Nanobody designs against a Streptomyces IS110 family transposase

The site posed a problem of mixed chemistry. Aromatic and aliphatic side chains on helices and strands lay among acidic residues, so a binder had to cover greasy surface without stranding charges away from water or a partner.

The target, possibly a single domain of this IS110 family transposase, was: MDVLHERCAGVDISKKDAKVCVRTPTAKRRGSFTTETTTWGSTTNQVLALRDHLLAAEVTLVVIEATSDYWKPFYYLLSEDLAVILVNARQV

The starting nanobody, 114 residues long, was: QVQLVESGGGLVQAEGSLRLSCLVSGDVDGLNSAGWYRQAPGKQREFVARITGRGRTTYADSVRGRFTISKDNSKKTLYLQMGSLQPEDTAVYYCRLIWGRDYWGQGTQVTVSS

A model of the two together, with the target as the first chain:
Amino acid sequence: MDVLHERCAGVDISKKDAKVCVRTPTAKRRGSFTTETTTWGSTTNQVLALRDHLLAAEVTLVVIEATSDYWKPFYYLLSEDLAVILVNARQV
Amino acid sequence: QVQLVESGGGLVQAEGSLRLSCLVSGDVDGLNSAGWYRQAPGKQREFVARITGRGRTTYADSVRGRFTISKDNSKKTLYLQMGSLQPEDTAVYYCRLIWGRDYWGQGTQVTVSS
Repeated sequence: MDVLHERCAGVDISKKDAKVCVRTPTAKRRGSFTTETTTWGSTTNQVLALRDHLLAAEVTLVVIEATSDYWKPFYYLLSEDLAVILVNARQV
Repeated sequence: QVQLVESGGGLVQAEGSLRLSCLVSGDVDGLNSAGWYRQAPGKQREFVARITGRGRTTYADSVRGRFTISKDNSKKTLYLQMGSLQPEDTAVYYCRLIWGRDYWGQGTQVTVSS
């Protein structure tokens, strides 16, 4: 069941860092998006800075793509202020 | 398994009030990100209100000032207090919980008569 016009960010977690992709509607064309990719560390200060970045971009849904346990700091710190869905999260 | 069951819908006169409840059952430790959505016949499902784990609330412009979202983590229940109801608020109201995965209730009908 889909909610239309959800502003999403994808987060791909690795051991070292997180790659974050935010889709933002472009002002130049209706229905078009600009995609921006940034990289964030896993320290508490870095994850909270990521939170603030996503809130400023008006992201309403965060999808964390992870294959290991490194997603946990991001999930628990982000989920206090953002809706977070986990995909491909497997225990190693 | 997580289940969401809405209640409190019904028929109400314009300018009236209703309080919707969404009981969350199953293996959840709290209500981190929860919200209400609605769908009128022939229309797309639209956002109404959301509340974060920290308690920050956000409302659709059409309901701001009239509706209040709240939660009770100990009862695992999400609420929507709807005031100053108008016929255009008529819809099926759905609760949504995002707790690692995306969960939806079955919906409760709200009908506002003039």

Every structure and outcome here was computed, and none was tested by experiment. Numbering runs sequentially along each chain and follows no antibody scheme. Each design was made from the best one so far, the parent, and compared with it. Mutated residues always belong to the nanobody.

At the start, CDR2 met the target's Glu80 and Asp81. CDR3 lay along the strand from Val84 to Leu86, and framework residues covered the target's N-terminus.

The first design changed Asn32 to Gln, Gly53 to Tyr and Ile98 to Val. Asn32 had grazed the target's Tyr75 and Ser79, Gly53 had made a backbone hydrogen bond with Glu80, and Ile98 had rested on Ala83, Val84 and Ile85. The result was a predicted loss. The model could not place the nanobody reliably, so there were no new contacts to read and no single mutation to blame.

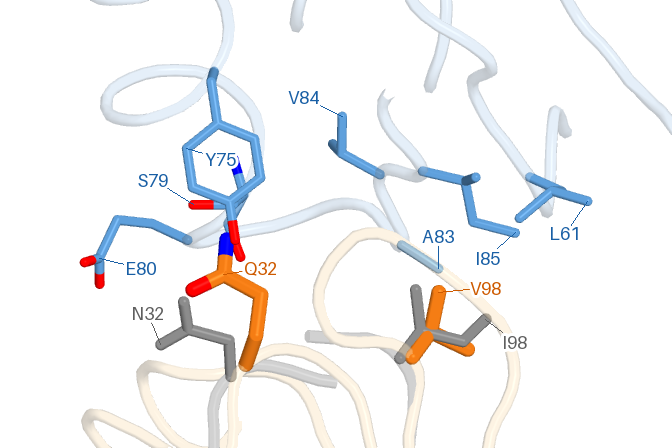
Ile98 to Val and Asn32 to Gln, overlaid on the parent's pose near target Tyr75, Ser79 and Ala83 to Ile85, with old side chains gray, new ones orange and target residues blue. Each close-up shows one of several predicted models, with close polar atoms joined by dashes; the text counts only contacts that most of the models share.

Next came Thr52 to Leu, Ile98 to Ala and Gly100 to Phe. Thr52 had touched the target's Asp81, Ile98 had covered Ala83 to Ile85, and the backbone of Gly100 had hydrogen-bonded to Tyr75 and Leu86. By the model, this design was less likely to bind. Its placement was also uncertain. Both designs so far had shortened residue 98, which raised a suspicion without settling it.

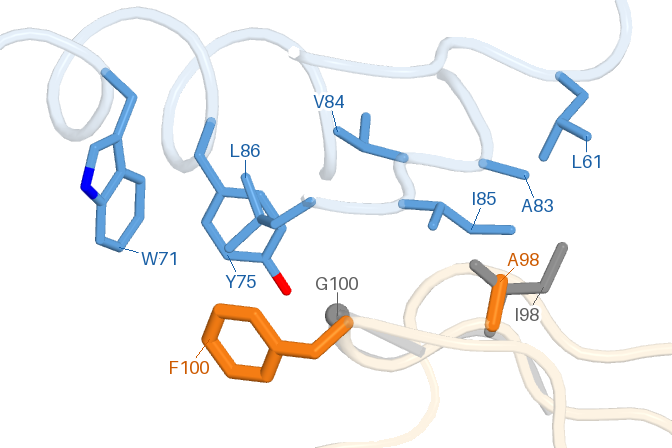
Gly100 to Phe and Ile98 to Ala, overlaid on the parent's pose near target Trp71, Tyr75, Ile85 and Leu86.

Ile98 to Gln was then tried alone, replacing the hydrocarbon that lay against the target's Ala83, Val84 and Ile85. A predicted loss followed, again without a dependable pose. An amide gives up hydrogen bonds to water when buried, and these nonpolar side chains probably offered nothing in return.

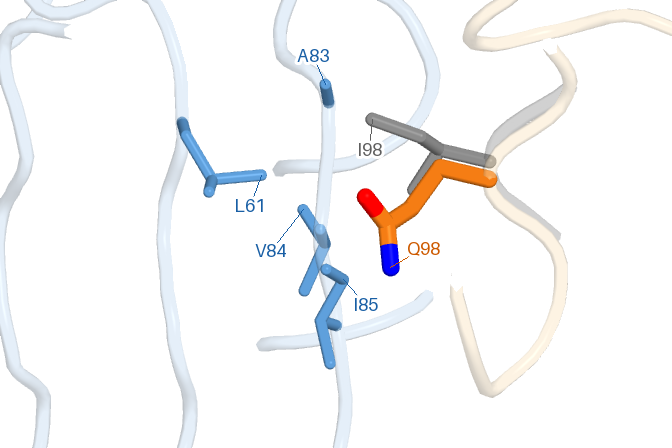
Ile98 to Gln, overlaid on the parent's pose beside target Leu61, Ala83, Val84 and Ile85.

Another design combined Thr52 to Leu, Gly53 to Lys and Gly100 to Phe. The threonine had contacted the target's Asp81, while the glycines had offered backbone hydrogen bonds, Gly53 to Glu80 and Gly100 to Tyr75 and Leu86. This was a predicted gain, and it became the parent.

Leu52 settled on the target's Ala83, and Lys53 formed a salt bridge with Glu80. Phe100 kept the backbone bonds and added a ring against Trp71, Tyr75, Tyr76 and Leu86, plausibly covering a hydrophobic patch that glycine had left bare. Elsewhere, the nanobody's Asn32 gained a hydrogen bond to target Tyr75, and its Arg50 paired with target Glu6. Leu52 and Phe100 had also appeared in the second design, so the difference lay in keeping Ile98, adding Lys53, or both.

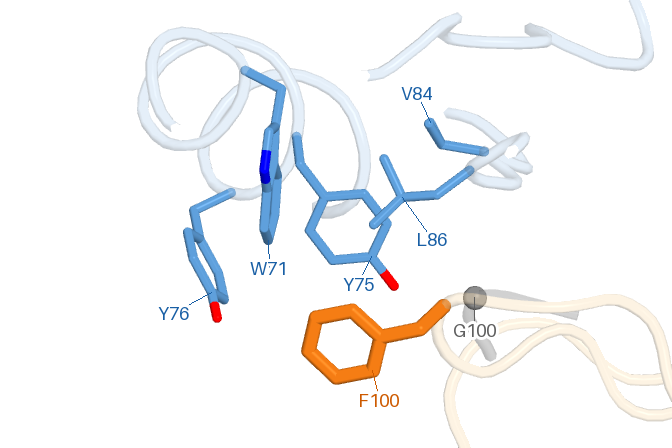
Gly100 to Phe among target Trp71, Tyr75, Tyr76, Val84 and Leu86.

In CDR1, Asp29 to Thr was paired with Ser33 to Ala. Asp29 had made no lasting contact, and Ser33 had sat against the target's Ala83. The model rated the design more likely to bind, and both mutations were carried forward. Thr29 also stayed clear of the target, while Ala33 kept the Ala83 contact, and the nanobody's Ile98 regained its own contact there. Removing a hydroxyl beside a methyl group may have helped, as may removing a negative charge from the binder of an acidic site.

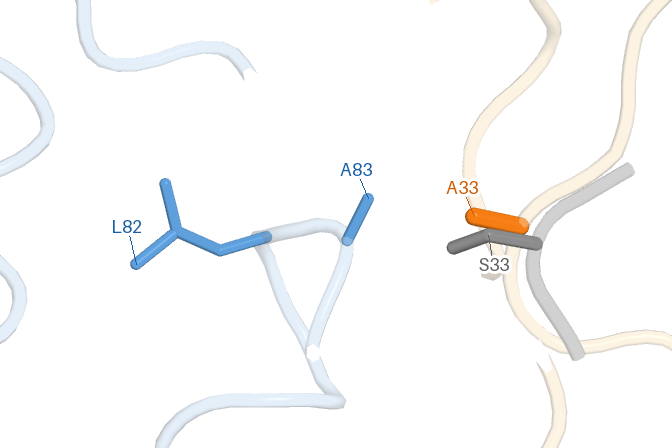
Ser33 to Ala beside target Leu82 and Ala83.

Lys53 to Gly and Phe100 to Tyr were tested together. Lys53 had paired with the target's Glu80, and Phe100, in this parent, had nestled among Trp71, Tyr75, Tyr76 and Val92. The predicted loss was large. No trustworthy pose remained. Giving up the salt bridge or pushing a hydroxyl into the hydrophobic patch could each have been responsible.

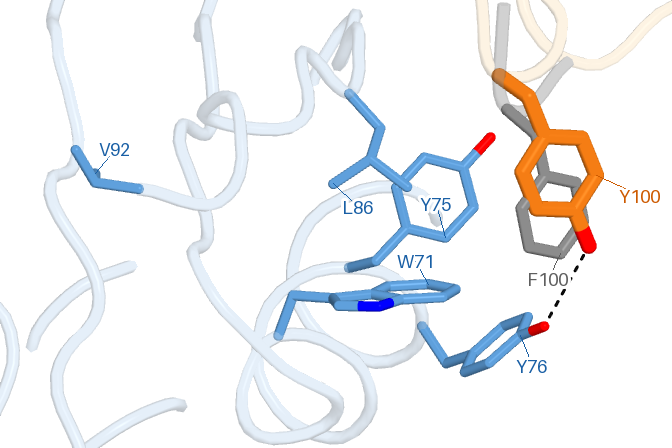
Phe100 to Tyr with target Trp71, Tyr75, Tyr76, Leu86 and Val92.

The following design carried Arg50 to Tyr, Arg54 to Ser and Asp102 to Glu. Arg50 had bridged to the target's Glu6 and touched Thr60, Arg54 had formed salt bridges with Glu80 and Asp81, and Asp102 had brushed Ile85. It was much less likely to bind, by the model. Tyr50 and Glu102 made only glancing contacts. Ser54 hydrogen-bonded to the target's Asp81 and the Glu80 backbone but could not balance their charge. Losing both arginines while facing these acids was a plausible cause.

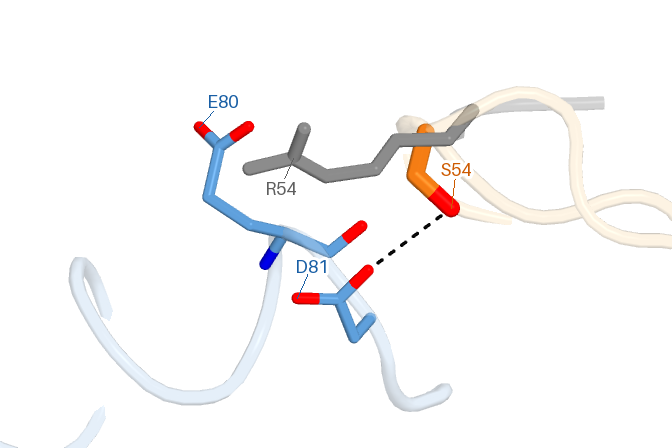
Arg54 to Ser beside target Glu80 and Asp81.

Ala33 to Leu, Phe100 to Tyr and Arg101 to Ser came next. Ala33 had touched the target's Ala83, Phe100 had occupied the aromatic patch, and Arg101 had skimmed Ile85, Leu86, Ala89 and Val92. The model returned a large predicted loss. It found no convincing placement, as with the earlier design containing Tyr100. That cast further doubt on the hydroxyl, although leucine might also have crowded position 33.

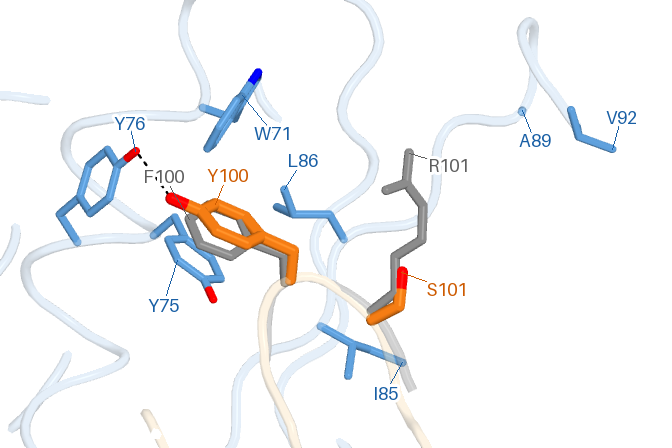
Phe100 to Tyr and Arg101 to Ser near target Trp71, Tyr75, Tyr76, Ile85 and Leu86.

A further design made Asn32 to Lys, Leu52 to Met and Arg101 to Tyr. Asn32 had hydrogen-bonded to the target's Tyr75. Leu52 had only lightly touched Asp81 to Ala83, and Arg101 had been similarly loose around Ile85 and Leu86. Predicted binding fell sharply. Lys32 leaned on Tyr75 without the hydrogen bond, Met52 lay on Asp81 and Leu82, and Tyr101 met Leu86. The nanobody's Arg50 also lost its bridge to target Glu6. The added packing may not have repaid the lost polar interactions.

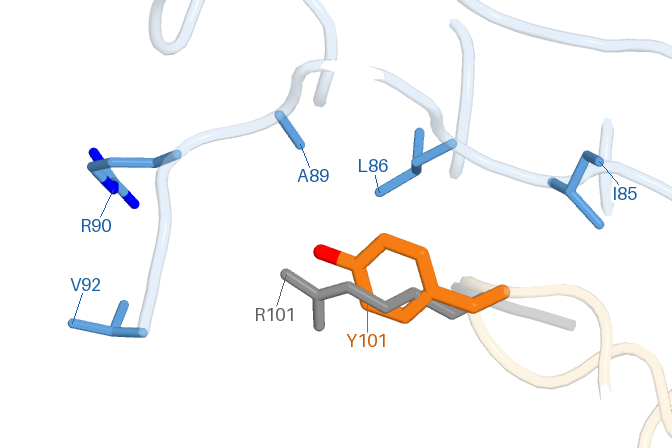
Arg101 to Tyr beside target Ile85, Leu86, Ala89, Arg90 and Val92.

Phe100 to Gly, made alone, removed the ring that had lain against the target's Trp71, Tyr75, Tyr76 and Val92. This gave a large predicted loss. The pose became unreliable even though glycine had made the same backbone bonds in the starting nanobody. The parent therefore appeared to depend on the side chain, probably for burying nonpolar surface and perhaps for steadying the loop.

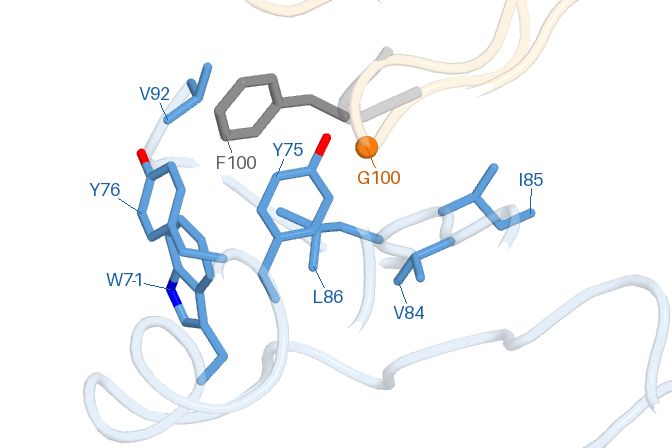
Phe100 to Gly, overlaid on the parent's pose near target Trp71, Tyr75, Tyr76 and Leu86.

Arg54 to Lys was combined with Arg96 to Leu. Arg54 had engaged the target's Glu80 and Asp81 and the Glu80 backbone, while Arg96 had paired with Glu6. The model judged this design less likely to bind. Lys54 kept the Asp81 salt bridge but only rested against Glu80, and Leu96 had no steady partner. The nanobody's Ile98 also slipped off target Ala83 and Val84. Arginine's broad guanidinium group may have served neighboring acids better than lysine's amine, but the change at 96 confounded the comparison.

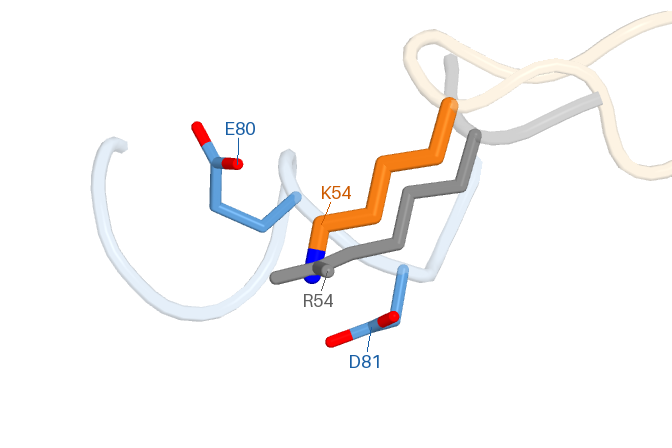
Arg54 to Lys beside target Glu80 and Asp81.

Phe100 to Met and Arg101 to Gly followed, replacing the ring in the target's aromatic patch and its neighbor, which had just reached Ile85 and Leu86. The prediction was essentially unchanged, and the parent was retained. Met100 contacted Trp71, Tyr75 and Tyr76 and preserved the backbone bonds, while Gly101 grazed Ile85. This suggested that a long, flexible, nonpolar side chain could stand in for the ring, and that Arg101 contributed little.

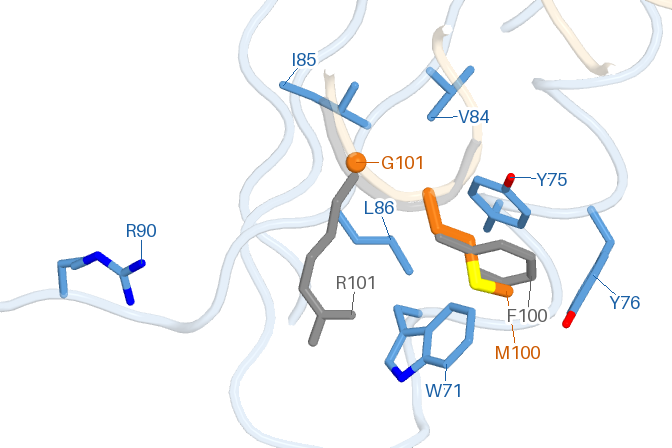
Phe100 to Met and Arg101 to Gly near target Trp71, Tyr75, Tyr76, Ile85 and Leu86.

Arg50 to Leu, Arg101 to Tyr and Asp102 to Glu were then made together. Arg50 had contacted the target's Glu6 and Thr60, whereas Arg101 and Asp102 had made marginal contacts around Ile85. The outcome was a predicted gain, and all three mutations passed into the new parent.

Leu50 packed against the target's Ala83, Tyr101 against Leu86 and Glu102 against Ile85, although Glu102 also came close to the like charge of Asp2. In the framework, Tyr37 gained a hydrogen bond to target His5, and Phe47 packed against that histidine. Broader packing apparently outweighed the loss of the salt bridges from nanobody Arg50 and Arg96 to target Glu6. Tyr101 and Glu102 had each appeared in a large predicted loss, showing how little a combined result says about one mutation.

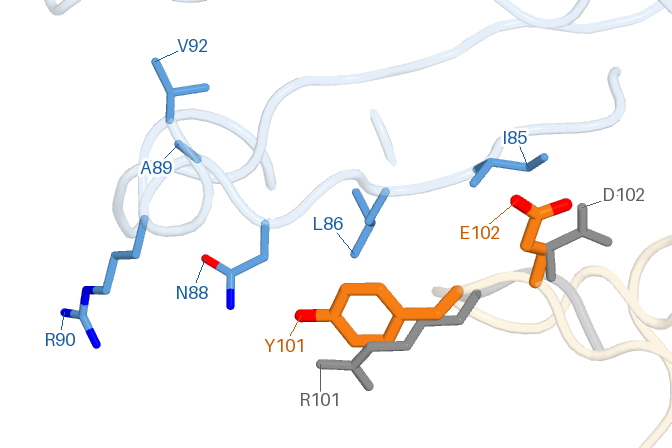
Arg101 to Tyr and Asp102 to Glu near target Ile85, Leu86, Asn88 and Ala89.

Ile98 to Leu was tested by itself, at a residue that now lay on the target's Val84 and Ile85. By the model, the design was more likely to bind, and it became the parent. Leu98 retained only the Ile85 contact, while the nanobody's Leu50 picked up target Thr60. The contacts did not clearly explain the gain. Moving the branch away from the backbone may have eased the fit while preserving size and hydrophobicity.

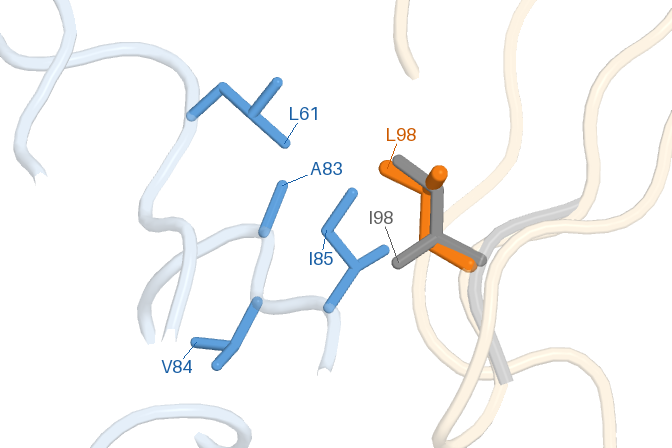
Ile98 to Leu beside target Leu61, Ala83, Val84 and Ile85.

Within CDR3, the next design changed Arg96 to Glu, Leu98 to Met and Phe100 to Asn. Arg96 had by now paired with the target's Asp2, Leu98 had touched Ile85, and Phe100 had covered Trp71, Tyr75, Tyr76 and Leu86. A large predicted loss resulted. The model could not settle on a pose. Reversing the charge beside an acid and putting an amide in the hydrophobic patch were both plausible causes, and the effect of Met98 could not be separated.

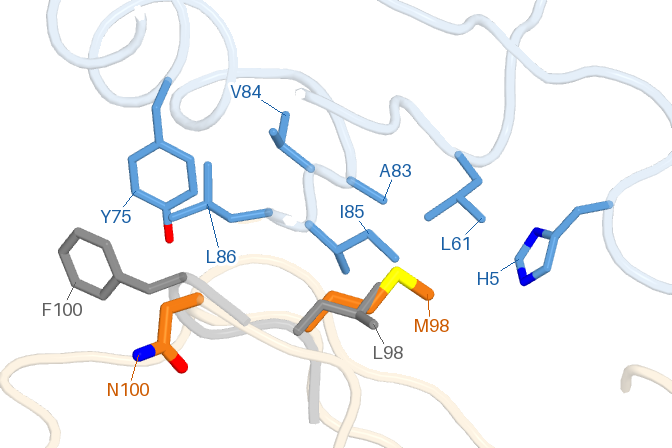
Phe100 to Asn and Leu98 to Met, overlaid on the parent's pose near target Tyr75, Val84, Ile85 and Leu86.

Leu50 to Arg, Trp99 to Asp and Phe100 to Ile made up another design. Leu50 had lain on the target's Thr60 and Ala83, Trp99 had brushed Tyr75, and Phe100 had filled the aromatic patch. The model scored it as a predicted loss. Arg50 restored the Glu6 salt bridge, but the nanobody's Tyr37 and Arg45 lost their contacts with target Leu4, and Tyr37 its bond to His5. Asp99 remained peripheral, and Ile100 kept the backbone bonds but missed Tyr76. The restored bridge seemingly did not offset the reduced packing.

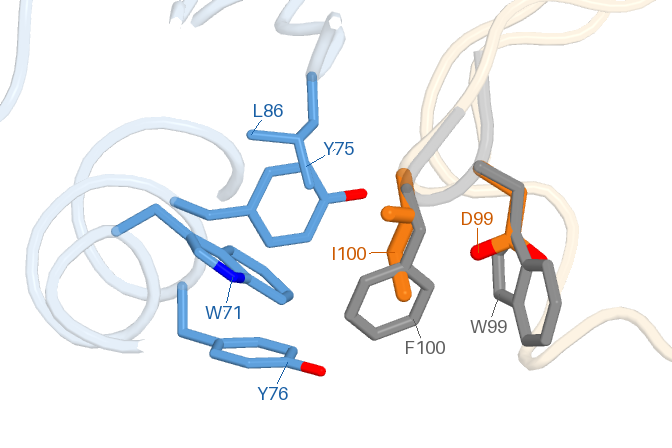
Phe100 to Ile and Trp99 to Asp near target Trp71, Tyr75, Tyr76 and Leu86.

The best design overall was the one produced by Ile98 to Leu. It also carried Thr29, Ala33, Leu50, Leu52, Lys53, Phe100, Tyr101 and Glu102. Its interface was modelled with confidence, and it was far more likely to bind than the starting nanobody, by the model.

Its sequence was: QVQLVESGGGLVQAEGSLRLSCLVSGDVTGLNAAGWYRQAPGKQREFVALILKRGRTTYADSVRGRFTISKDNSKKTLYLQMGSLQPEDTAVYYCRLLWFYEYWGQGTQVTVSS

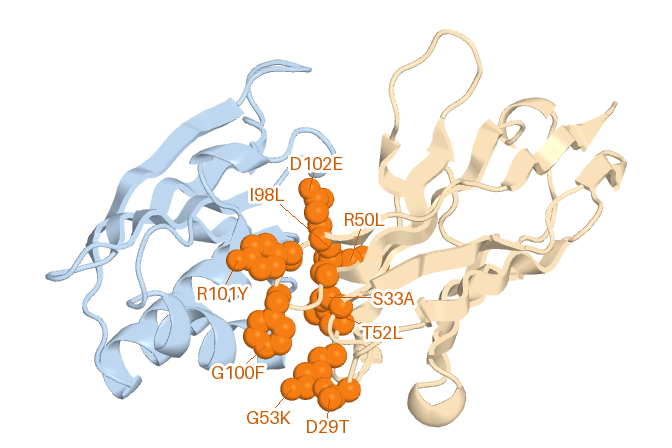
The final complex, with the target pale blue, the nanobody pale orange and the side chains that differ from the start as orange spheres.

The predictions favored a large nonpolar side chain at nanobody position 100, set against the target's Trp71, Tyr75 and Tyr76, with backbone bonds to Tyr75 and Leu86. Phenylalanine served, and methionine appeared comparable. At 98 they preferred leucine to isoleucine against target Ile85. These two positions had the clearest evidence, from single mutations.

Combined mutations suggested the rest. The favored nanobody had Lys53 and Arg54 facing target Glu80 and Asp81, Arg96 near target Asp2, and nonpolar Ala33, Leu50 and Leu52 around target Ala83. Its Asn32 hydrogen-bonded to target Tyr75, and its framework covered target Leu4 and His5. The predictions argued against glutamine at 98 and glycine at 100. Less firmly, they disfavored shortening residue 98, placing tyrosine or asparagine at 100, and removing the positive charges that faced Glu80 and Asp81.